Interviewer: The target is a GIY-YIG nuclease family protein from Acidobacteriaceae.

Target sequence: MNTRKAAIREFKERAVPRGIFAVRCKATGSVWVDSSPNLTAAKNGLWFMLRTGSHRDKQLQAEWKERSEEQFAFEVLEELDPDTPALAVDDELKAKKAAWIEELKAKAIQK

Starting antibody Fv: VH: EVQLVESGGGLVQPGGSLRLSCAASGFHFKFSSMSWVRQAPGKGLEWVASIYPGDGDTDYADSVKGRFTISADTSKNTAYLQMNSLRAEDTAVYYCARSVSKPTPFYLWGQGTLVTVSS VL: DIQMTQSPSSLSASVGDRVTITCRASQDISDKLAWYQQKPGKAPKLLIYSADTLESGVPSRFSGSGSGTDFTLTISSLQPEDFATYYCQQYYTIPLTFGQGTKVEIK

Computed backbone of the complex, before any changes:
């Protein structure tokens, strides 16, 4: 029972990569960085909100409207180690996000 | 420990070729834009070429298009400038420079490597 | 192509003086303007980006201002180590272009 529960949890964690991503505007050089508990869905969710004009980050949304969508790129910067203990995930994502914002002189995505 | 080290400069005849290297350390090379900027003796700065190693996207100054090729090897954290059909006006100190994306300013510079094109 | 014109080409000033260097772009570049310092025999060093944002580790006597086409670098109290050539650079569009430079000499 405990071994089966651990295997199910491990499978779920491996199937959904967590990590840090960037959105770049090639025309302006602007970089936004955020973390996501689901990197495989992060781009589609973000692009949907930007396309519909419904994203909360006013600067990112305004730049999206001013520039064409083709000027924006989504990049996975770092995946969190899938073996990261569940209790440490939020702290690790926060720390890695802050480090990437500093390195890339990026903006955090407003929510 | 964040640094850029250029190499490959030297004396070359007009029409010749030379390859410059820029070895990078202390940052995530794949996610930084790399550029070459040159300075002729006693003159100002001139942007030459840029690459974003993450997707391989490149841009060139008109003065070097078709003659120079910028490239990057992410496994070696190194950018290159292949210079062909060299001319006397290409004589300069060549700096590699890092930015966080294109177009942005150059946050980090190497110390430069001298290329002299002379008969 | 966007041409960047610096003024003056050179100047002499005393330690403690307020020094002002201007840079004019041939078209609107928003705030996409950087300033570099270059000492003889050395690589350039970034001082200011986004027209007015001081790079980490740069002394607070350096400041930048401007938007659009007219930009200014100010050194509020010139120090002996500020003897250098200063370049502005636009990064609004490719090709990236620099001003011709301003040489600052200490009297």
């Amino acid at each position: 029972m405990n071994t089966r529960k651990a295997a199910i949890r491990e499978f779920k964690e491996r199937a959904v990569p967590r990590g840090i991503f960037a959105v770049r505007c090639k025309a302006t050089g602007s970089v936004w960085v955020d973390s996501s508990p689901n990197l495989t869905a992060a781009k589609n969710g973000l692009w949907f909100m930007l396309r519909t004009g419904s994203h909360r980050d006013k600067q990112l949304q305004a730049e999206w409207k001013e520039r064409s969508e083709e000027q924006f790129a989504f990049e996975v910067l770092e995946e969190l180690d899938p073996d990261t203990p569940a209790l440490a995930v939020d702290d690790e994502l926060k720390a890695k996000k802050a480090a990437w914002i500093e390195e890339l002189k990026a903006k955090a995505i407003q929510k | 420990e964040v640094q850029l080290v250029e190499s490959g400069g030297g004396l070359v005849q007009p029409g010749g070729s030379l390859r410059l290297s820029c070895a990078a350390s202390g940052f995530h090379f794949k996610f930084s834009s790399m550029s070459w900027v040159r300075q002729a003796p006693g003159k100002g700065l001139e942007w030459v070429a840029s690459i974003y190693p993450g997707d391989g996207d490149t841009d060139y100054a008109d003065s070097v298009k078709g003659r120079f090729t910028i490239s990057a090897d992410t496994s070696k954290n190194t950018a290159y400038l292949q210079m062909n059909s060299l001319r006397a006006e290409d004589t300069a100190v060549y700096y590699c420079a890092r930015s966080v994306s294109k177009p942005t300013p150059f946050y980090l510079w190497g110390q430069g490597t001298l290329v002299t094109v002379s008969s | 192509d966007i041409q960047m014109t610096q003024s003056p080409s050179s100047l002499s000033a005393s330690v403690g003086d307020r020094v002002t260097i201007t840079c004019r772009a041939s078209q609107d570049i928003s705030d996409k303007l950087a300033w570099y310092q270059q000492k003889p025999g050395k690589a350039p060093k970034l001082l200011i980006y986004s027209a007015d944002t001081l790079e980490s580790g740069v002394p607070s006597r350096f400041s930048g201002s401007g938007s659009g086409t007219d930009f200014t670098l100010t050194i509020s109290s010139l120090q002996p180590e500020d003897f250098a050539t200063y370049y502005c650079q636009q990064y609004y569009t490719i090709p990236l272009t620099f001003g011709q430079g301003t040489k600052v000499e200490i009297k």

All structures and binding effects discussed here are computed predictions, not measurements.

Numbering each chain sequentially, what does heavy-chain F27R do?

Designer: It is expected to be a much weaker binder than the starting parent. This CDR-H1 phenylalanine only grazes target E103, and arginine makes no lasting contact. Despite gains elsewhere, heavy-chain H28 loses its backbone hydrogen bond to E103, so the ring may help shape the loop.

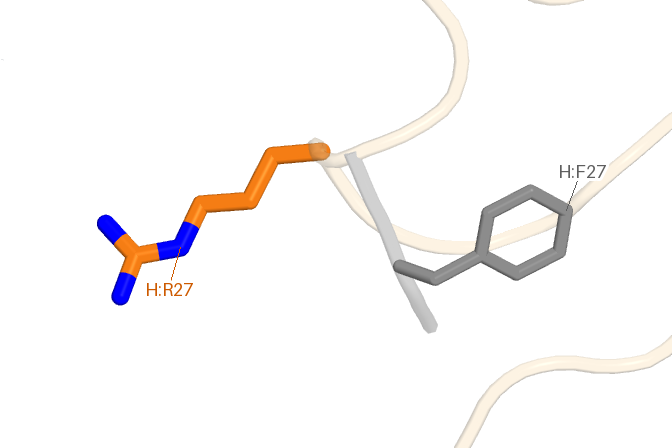
Heavy-chain F27R, with the old binder overlaid on the new pose and no target residue near enough to draw; close-ups show old side chains in gray, new ones in orange and target residues in blue. The close-ups each come from a single predicted structure, whose polar contacts are dashed; a bond that most other predictions lack is treated as absent in the text.

Interviewer: What about heavy-chain S32N, in the same loop?

Designer: This candidate is expected to be a stronger binder and becomes the parent. Serine has no steady partner, whereas the longer asparagine hydrogen-bonds to E103 on the target's helix. Its amide is a suitable donor for that carboxylate.

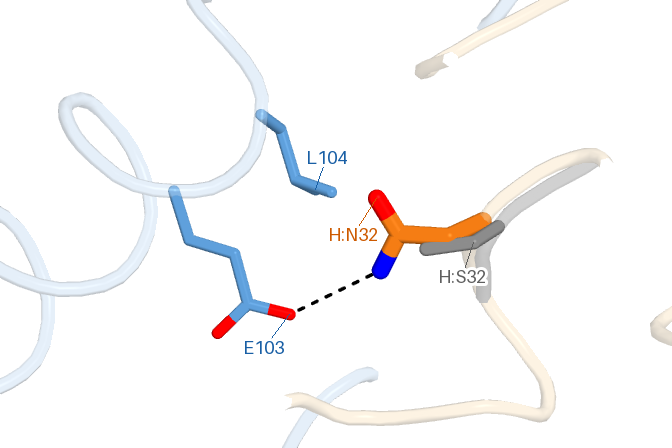
Heavy-chain S32N with target E103 and L104.

Interviewer: And heavy-chain P103L/T104S/Y107L, in CDR-H3?

Designer: A stronger binder is expected, so all three carry forward. The proline only skims the target's K26 to G29 stretch, while leucine rests against T28. Serine largely gives up threonine's contact with target G29, and heavy-chain S101 loses a hydrogen bond to target R24. Heavy-chain L107 keeps tyrosine's contact with target K105, now joined by light-chain Y49. Better nonpolar packing may explain the gain, but no mutation can be credited alone.

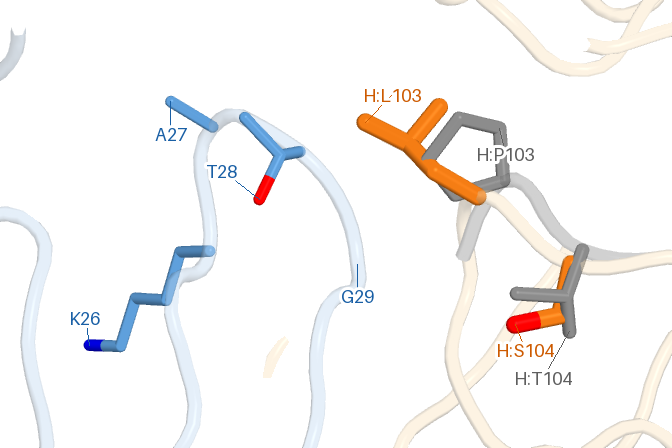
Heavy-chain P103L/T104S with target K26, A27, T28 and G29.

Interviewer: How does heavy-chain Y52D/D55Q fare with light-chain Y49D?

Designer: It is expected to be a weaker binder than the parent. In CDR-H2, Y52 lies against target R24 and E75 and hydrogen-bonds to them, all of which aspartate loses. Q55 trades a salt bridge with target K26 for a hydrogen bond to E75. Light-chain D49, in the framework, replaces packing against target K105 with a salt bridge. The new polar pairings apparently don't cover the losses.

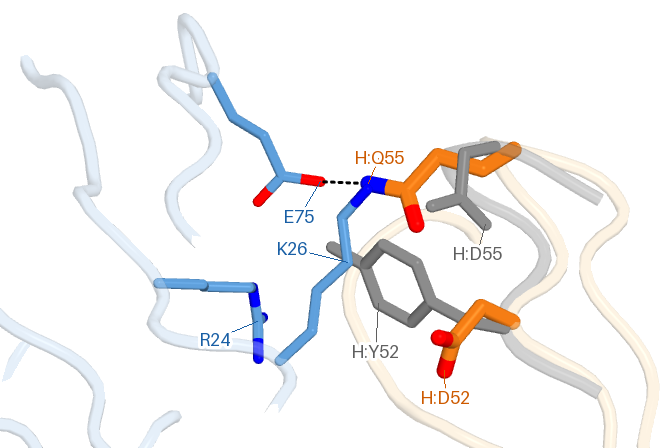
Heavy-chain Y52D/D55Q with target R24, K26 and E75.

Interviewer: What happens with heavy-chain G54K?

Designer: Predicted binding is about the same, and the parent stays. The CDR-H2 glycine has no steady contact. Lysine leans against target E75, but heavy-chain F31 loses its own contact there, so the changes may cancel.

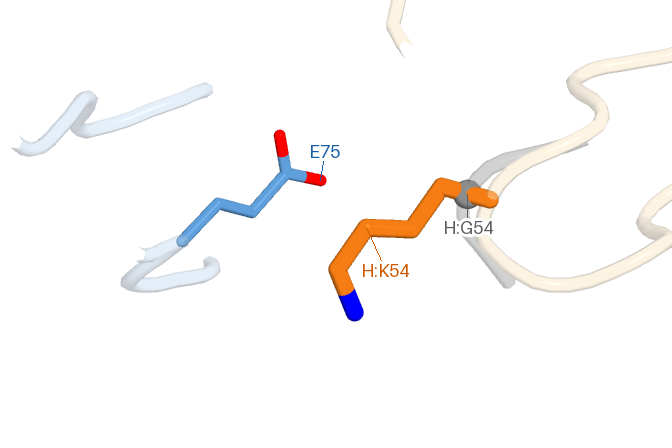
Heavy-chain G54K with target E75.

Interviewer: And heavy-chain R98I/L107S?

Designer: That pair is expected to make a weaker binder. R98, in CDR-H3, hydrogen-bonds to the backbone of target E103, which an isoleucine side chain cannot do. The small serine hardly reaches target K105, and light-chain Y49 loses its contact there too. Either mutation could be responsible.

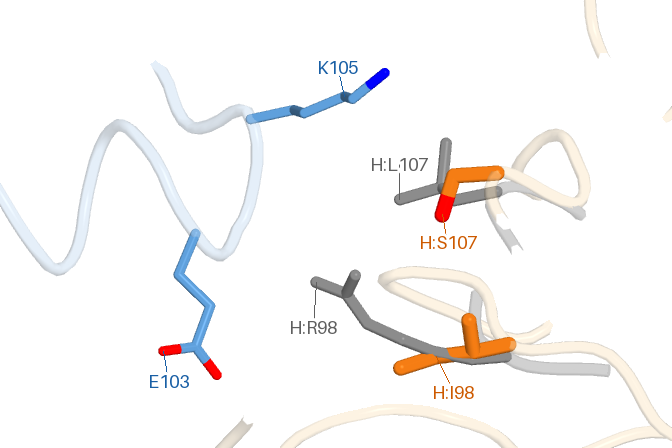
Heavy-chain R98I/L107S with target E103 and K105.

Interviewer: What comes of heavy-chain N32S/S33A?

Designer: It should be about as strong a binder as the parent, which is retained. Restoring serine removes the hydrogen bond to target E103, and position 33 has no steady contact before or after. Either alanine compensates indirectly, or that bond matters less here than the earlier gain suggests.

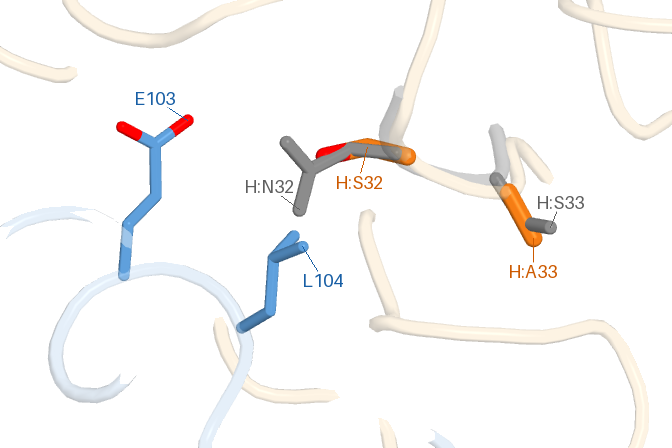
Heavy-chain N32S/S33A with target E103 and L104.

Interviewer: How about heavy-chain Y52Q/R98K/L103K?

Designer: A far weaker binder is expected. Glutamine loses tyrosine's hold on target R24 and E75. K98 keeps the charge but only brushes target E103, suggesting that arginine's reach and shape matter. Heavy-chain K103 swaps packing against target T28 for a hydrogen bond to the backbone of A27. The cost can't be divided among them.

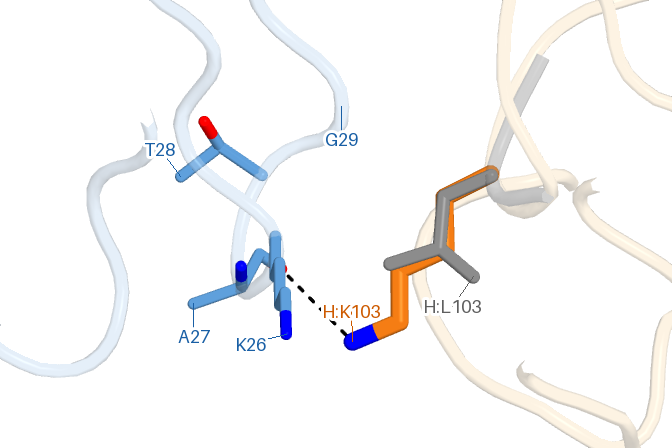
Heavy-chain L103K with target K26, A27, T28 and G29.

Interviewer: What does heavy-chain D55Q do by itself?

Designer: It is expected to be a weaker binder. The salt bridge to target K26 again gives way to a hydrogen bond with E75. That seems a poor exchange, though lost charge and added length could each contribute.

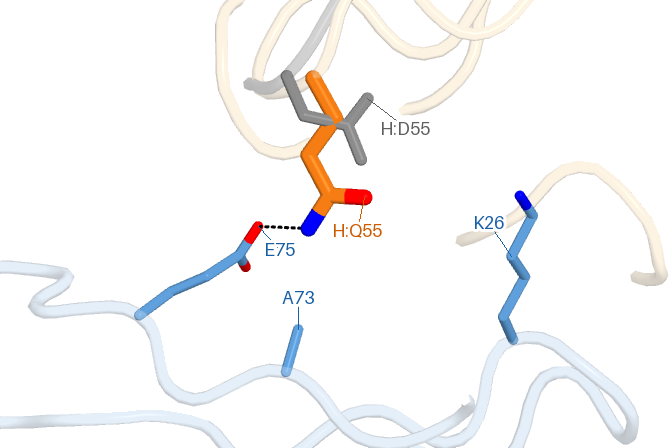
Heavy-chain D55Q with target K26, A73 and E75.

Interviewer: And heavy-chain F31E/N32Q/L107N?

Designer: This one is expected to be a much weaker binder. It can't be placed reliably on the target, so its contacts are unknown. In the parent, F31 of CDR-H1 nestles against target E75, L77 and W100, while N32 bonds to E103 and L107 meets K105. Glutamate plausibly suits that partly hydrophobic, partly acidic patch poorly, but it isn't tested alone.

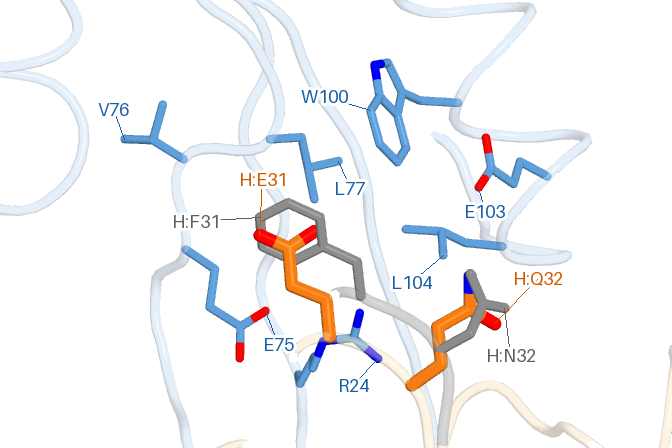
Heavy-chain F31E/N32Q with target R24, E75, V76, L77, W100, E103 and L104.

Interviewer: What about heavy-chain F31L with light-chain Y49W?

Designer: Together they are expected to give a far weaker binder. Leucine keeps the backbone hydrogen bond to target R24 and the contacts with L77 and W100, but loses E75. Tryptophan still meets target K105. Meanwhile heavy-chain H28, N32 and R98 lose hydrogen bonds to target E103, so the altered side-chain sizes may shift how the antibody sits.

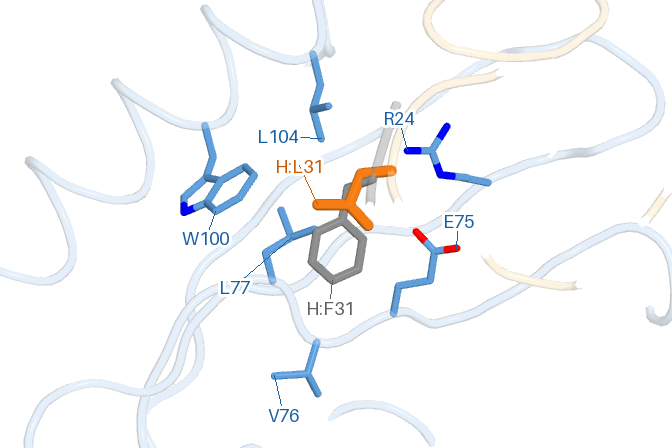
Heavy-chain F31L with target R24, E75, V76, L77, W100 and L104.

Interviewer: How does heavy-chain F27V/F31K/L103I fare?

Designer: It is expected to be a much weaker binder, which the contacts don't readily explain. Valine loses only a glancing touch with target E103. Lysine keeps phenylalanine's contacts and adds a hydrogen bond to the backbone of target V76, while isoleucine meets target A27 as well as T28. Possible costs are losing the ring at 27 and placing a charge beside target L77 and W100.

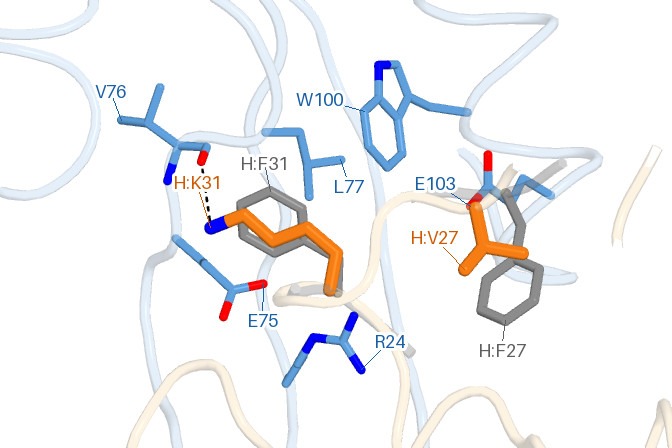
Heavy-chain F27V/F31K with target R24, E75, V76, L77, W100 and E103.

Interviewer: And heavy-chain F27Y/D55N?

Designer: Little change in binding is expected, so the parent stays. Tyrosine grazes target E103 as phenylalanine does, consistent with this position needing a ring. Asparagine drops the salt bridge to target K26. Unless tyrosine compensates, that bridge is dispensable, and glutamine's trouble at 55 may lie in its length.

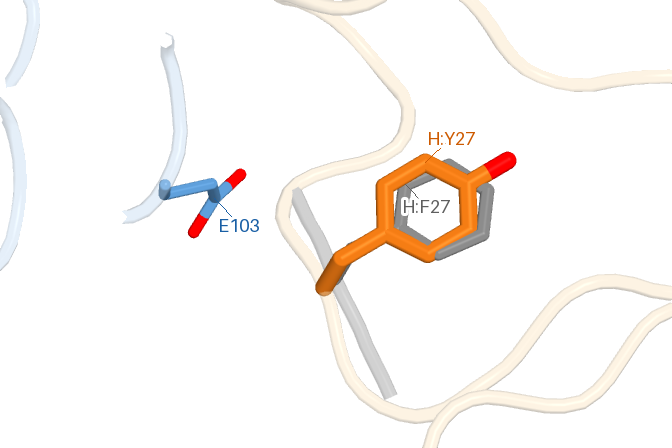
Heavy-chain F27Y with target E103.

Interviewer: What happens with heavy-chain S99G/K102L?

Designer: The result is expected to be a stronger binder, and it becomes the parent. Neither CDR-H3 position has a steady target contact before or after, so contacts don't explain it. Glycine might let the loop settle better, or removing lysine might ease repulsion from target R24 and K26.

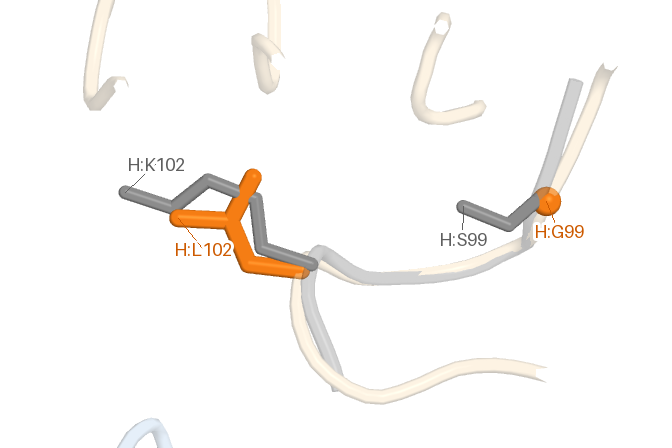
Heavy-chain S99G/K102L, with no target residue near enough to draw.

Interviewer: What about heavy-chain Y52H/D57Y with light-chain Y49H?

Designer: Compared with the new parent, it is expected to be a far weaker binder. Heavy-chain H52 still touches target R24 but loses tyrosine's hydrogen bonds and its contact with E75. Y57, also in CDR-H2, replaces a salt bridge to target K26 with packing. Light-chain H49 scarcely reaches target K105. Histidine seems too short to stand in for these tyrosines, though the effects aren't separated.

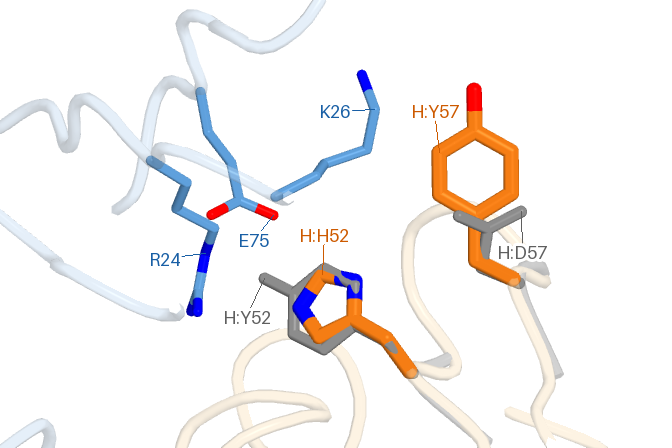
Heavy-chain Y52H/D57Y with target R24, K26 and E75.

Interviewer: And heavy-chain N32K?

Designer: A weaker binder is expected. Lysine replaces asparagine's hydrogen bond with a salt bridge to target E103 and lies against E103 and L104. However, the backbone hydrogen bond between heavy-chain H28 and E103 disappears, as does the bond from heavy-chain R98. The long side chain probably disturbs neighbours that already serve this site.

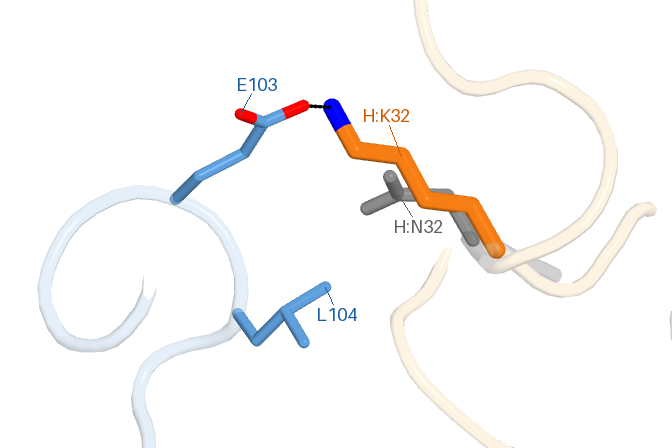
Heavy-chain N32K with target E103 and L104.

Interviewer: Which candidate is best overall?

Designer: The one carrying heavy-chain S32N/S99G/K102L/P103L/T104S/Y107L, with the light chain unchanged. It is expected to be a much stronger binder than the start, and its interface is predicted with confidence.

Final sequence: VH: EVQLVESGGGLVQPGGSLRLSCAASGFHFKFNSMSWVRQAPGKGLEWVASIYPGDGDTDYADSVKGRFTISADTSKNTAYLQMNSLRAEDTAVYYCARGVSLLSPFLLWGQGTLVTVSS VL: DIQMTQSPSSLSASVGDRVTITCRASQDISDKLAWYQQKPGKAPKLLIYSADTLESGVPSRFSGSGSGTDFTLTISSLQPEDFATYYCQQYYTIPLTFGQGTKVEIK

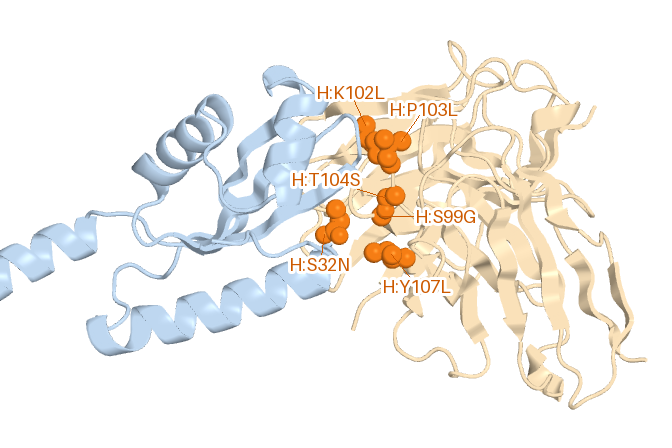
The final complex, with the target in pale blue, the binder in pale orange and side chains that differ from the start as orange spheres.

Interviewer: What does this target want from a binder?

Designer: The predictions favor aromatic side chains at its strands: heavy-chain F31 against target E75, L77 and the helical W100, and heavy-chain Y52 against target R24 and E75. At target E103 they favor hydrogen bonds from heavy-chain H28 and R98, with a compact residue such as asparagine at 32. Heavy-chain V100 links the regions, bonding through its backbone to target R24 and touching L104.

Around the edges, they favor heavy-chain leucines at 103 and 107 against target T28 and K105, with light-chain Y49 also beside K105. Acidic heavy-chain D57 and light-chain E55 pair with target K26 and K105 respectively. Away from close contact, they favor a ring at heavy-chain 27 and the heavy-chain G99/L102 pair.

They disfavor glutamine at heavy-chain 55, lysine at 32, and the combinations that replace heavy-chain F31, Y52 or R98, although those residues are never changed alone. Here, a new salt bridge is a poor bargain when it disrupts the hydrogen bonds around target E103.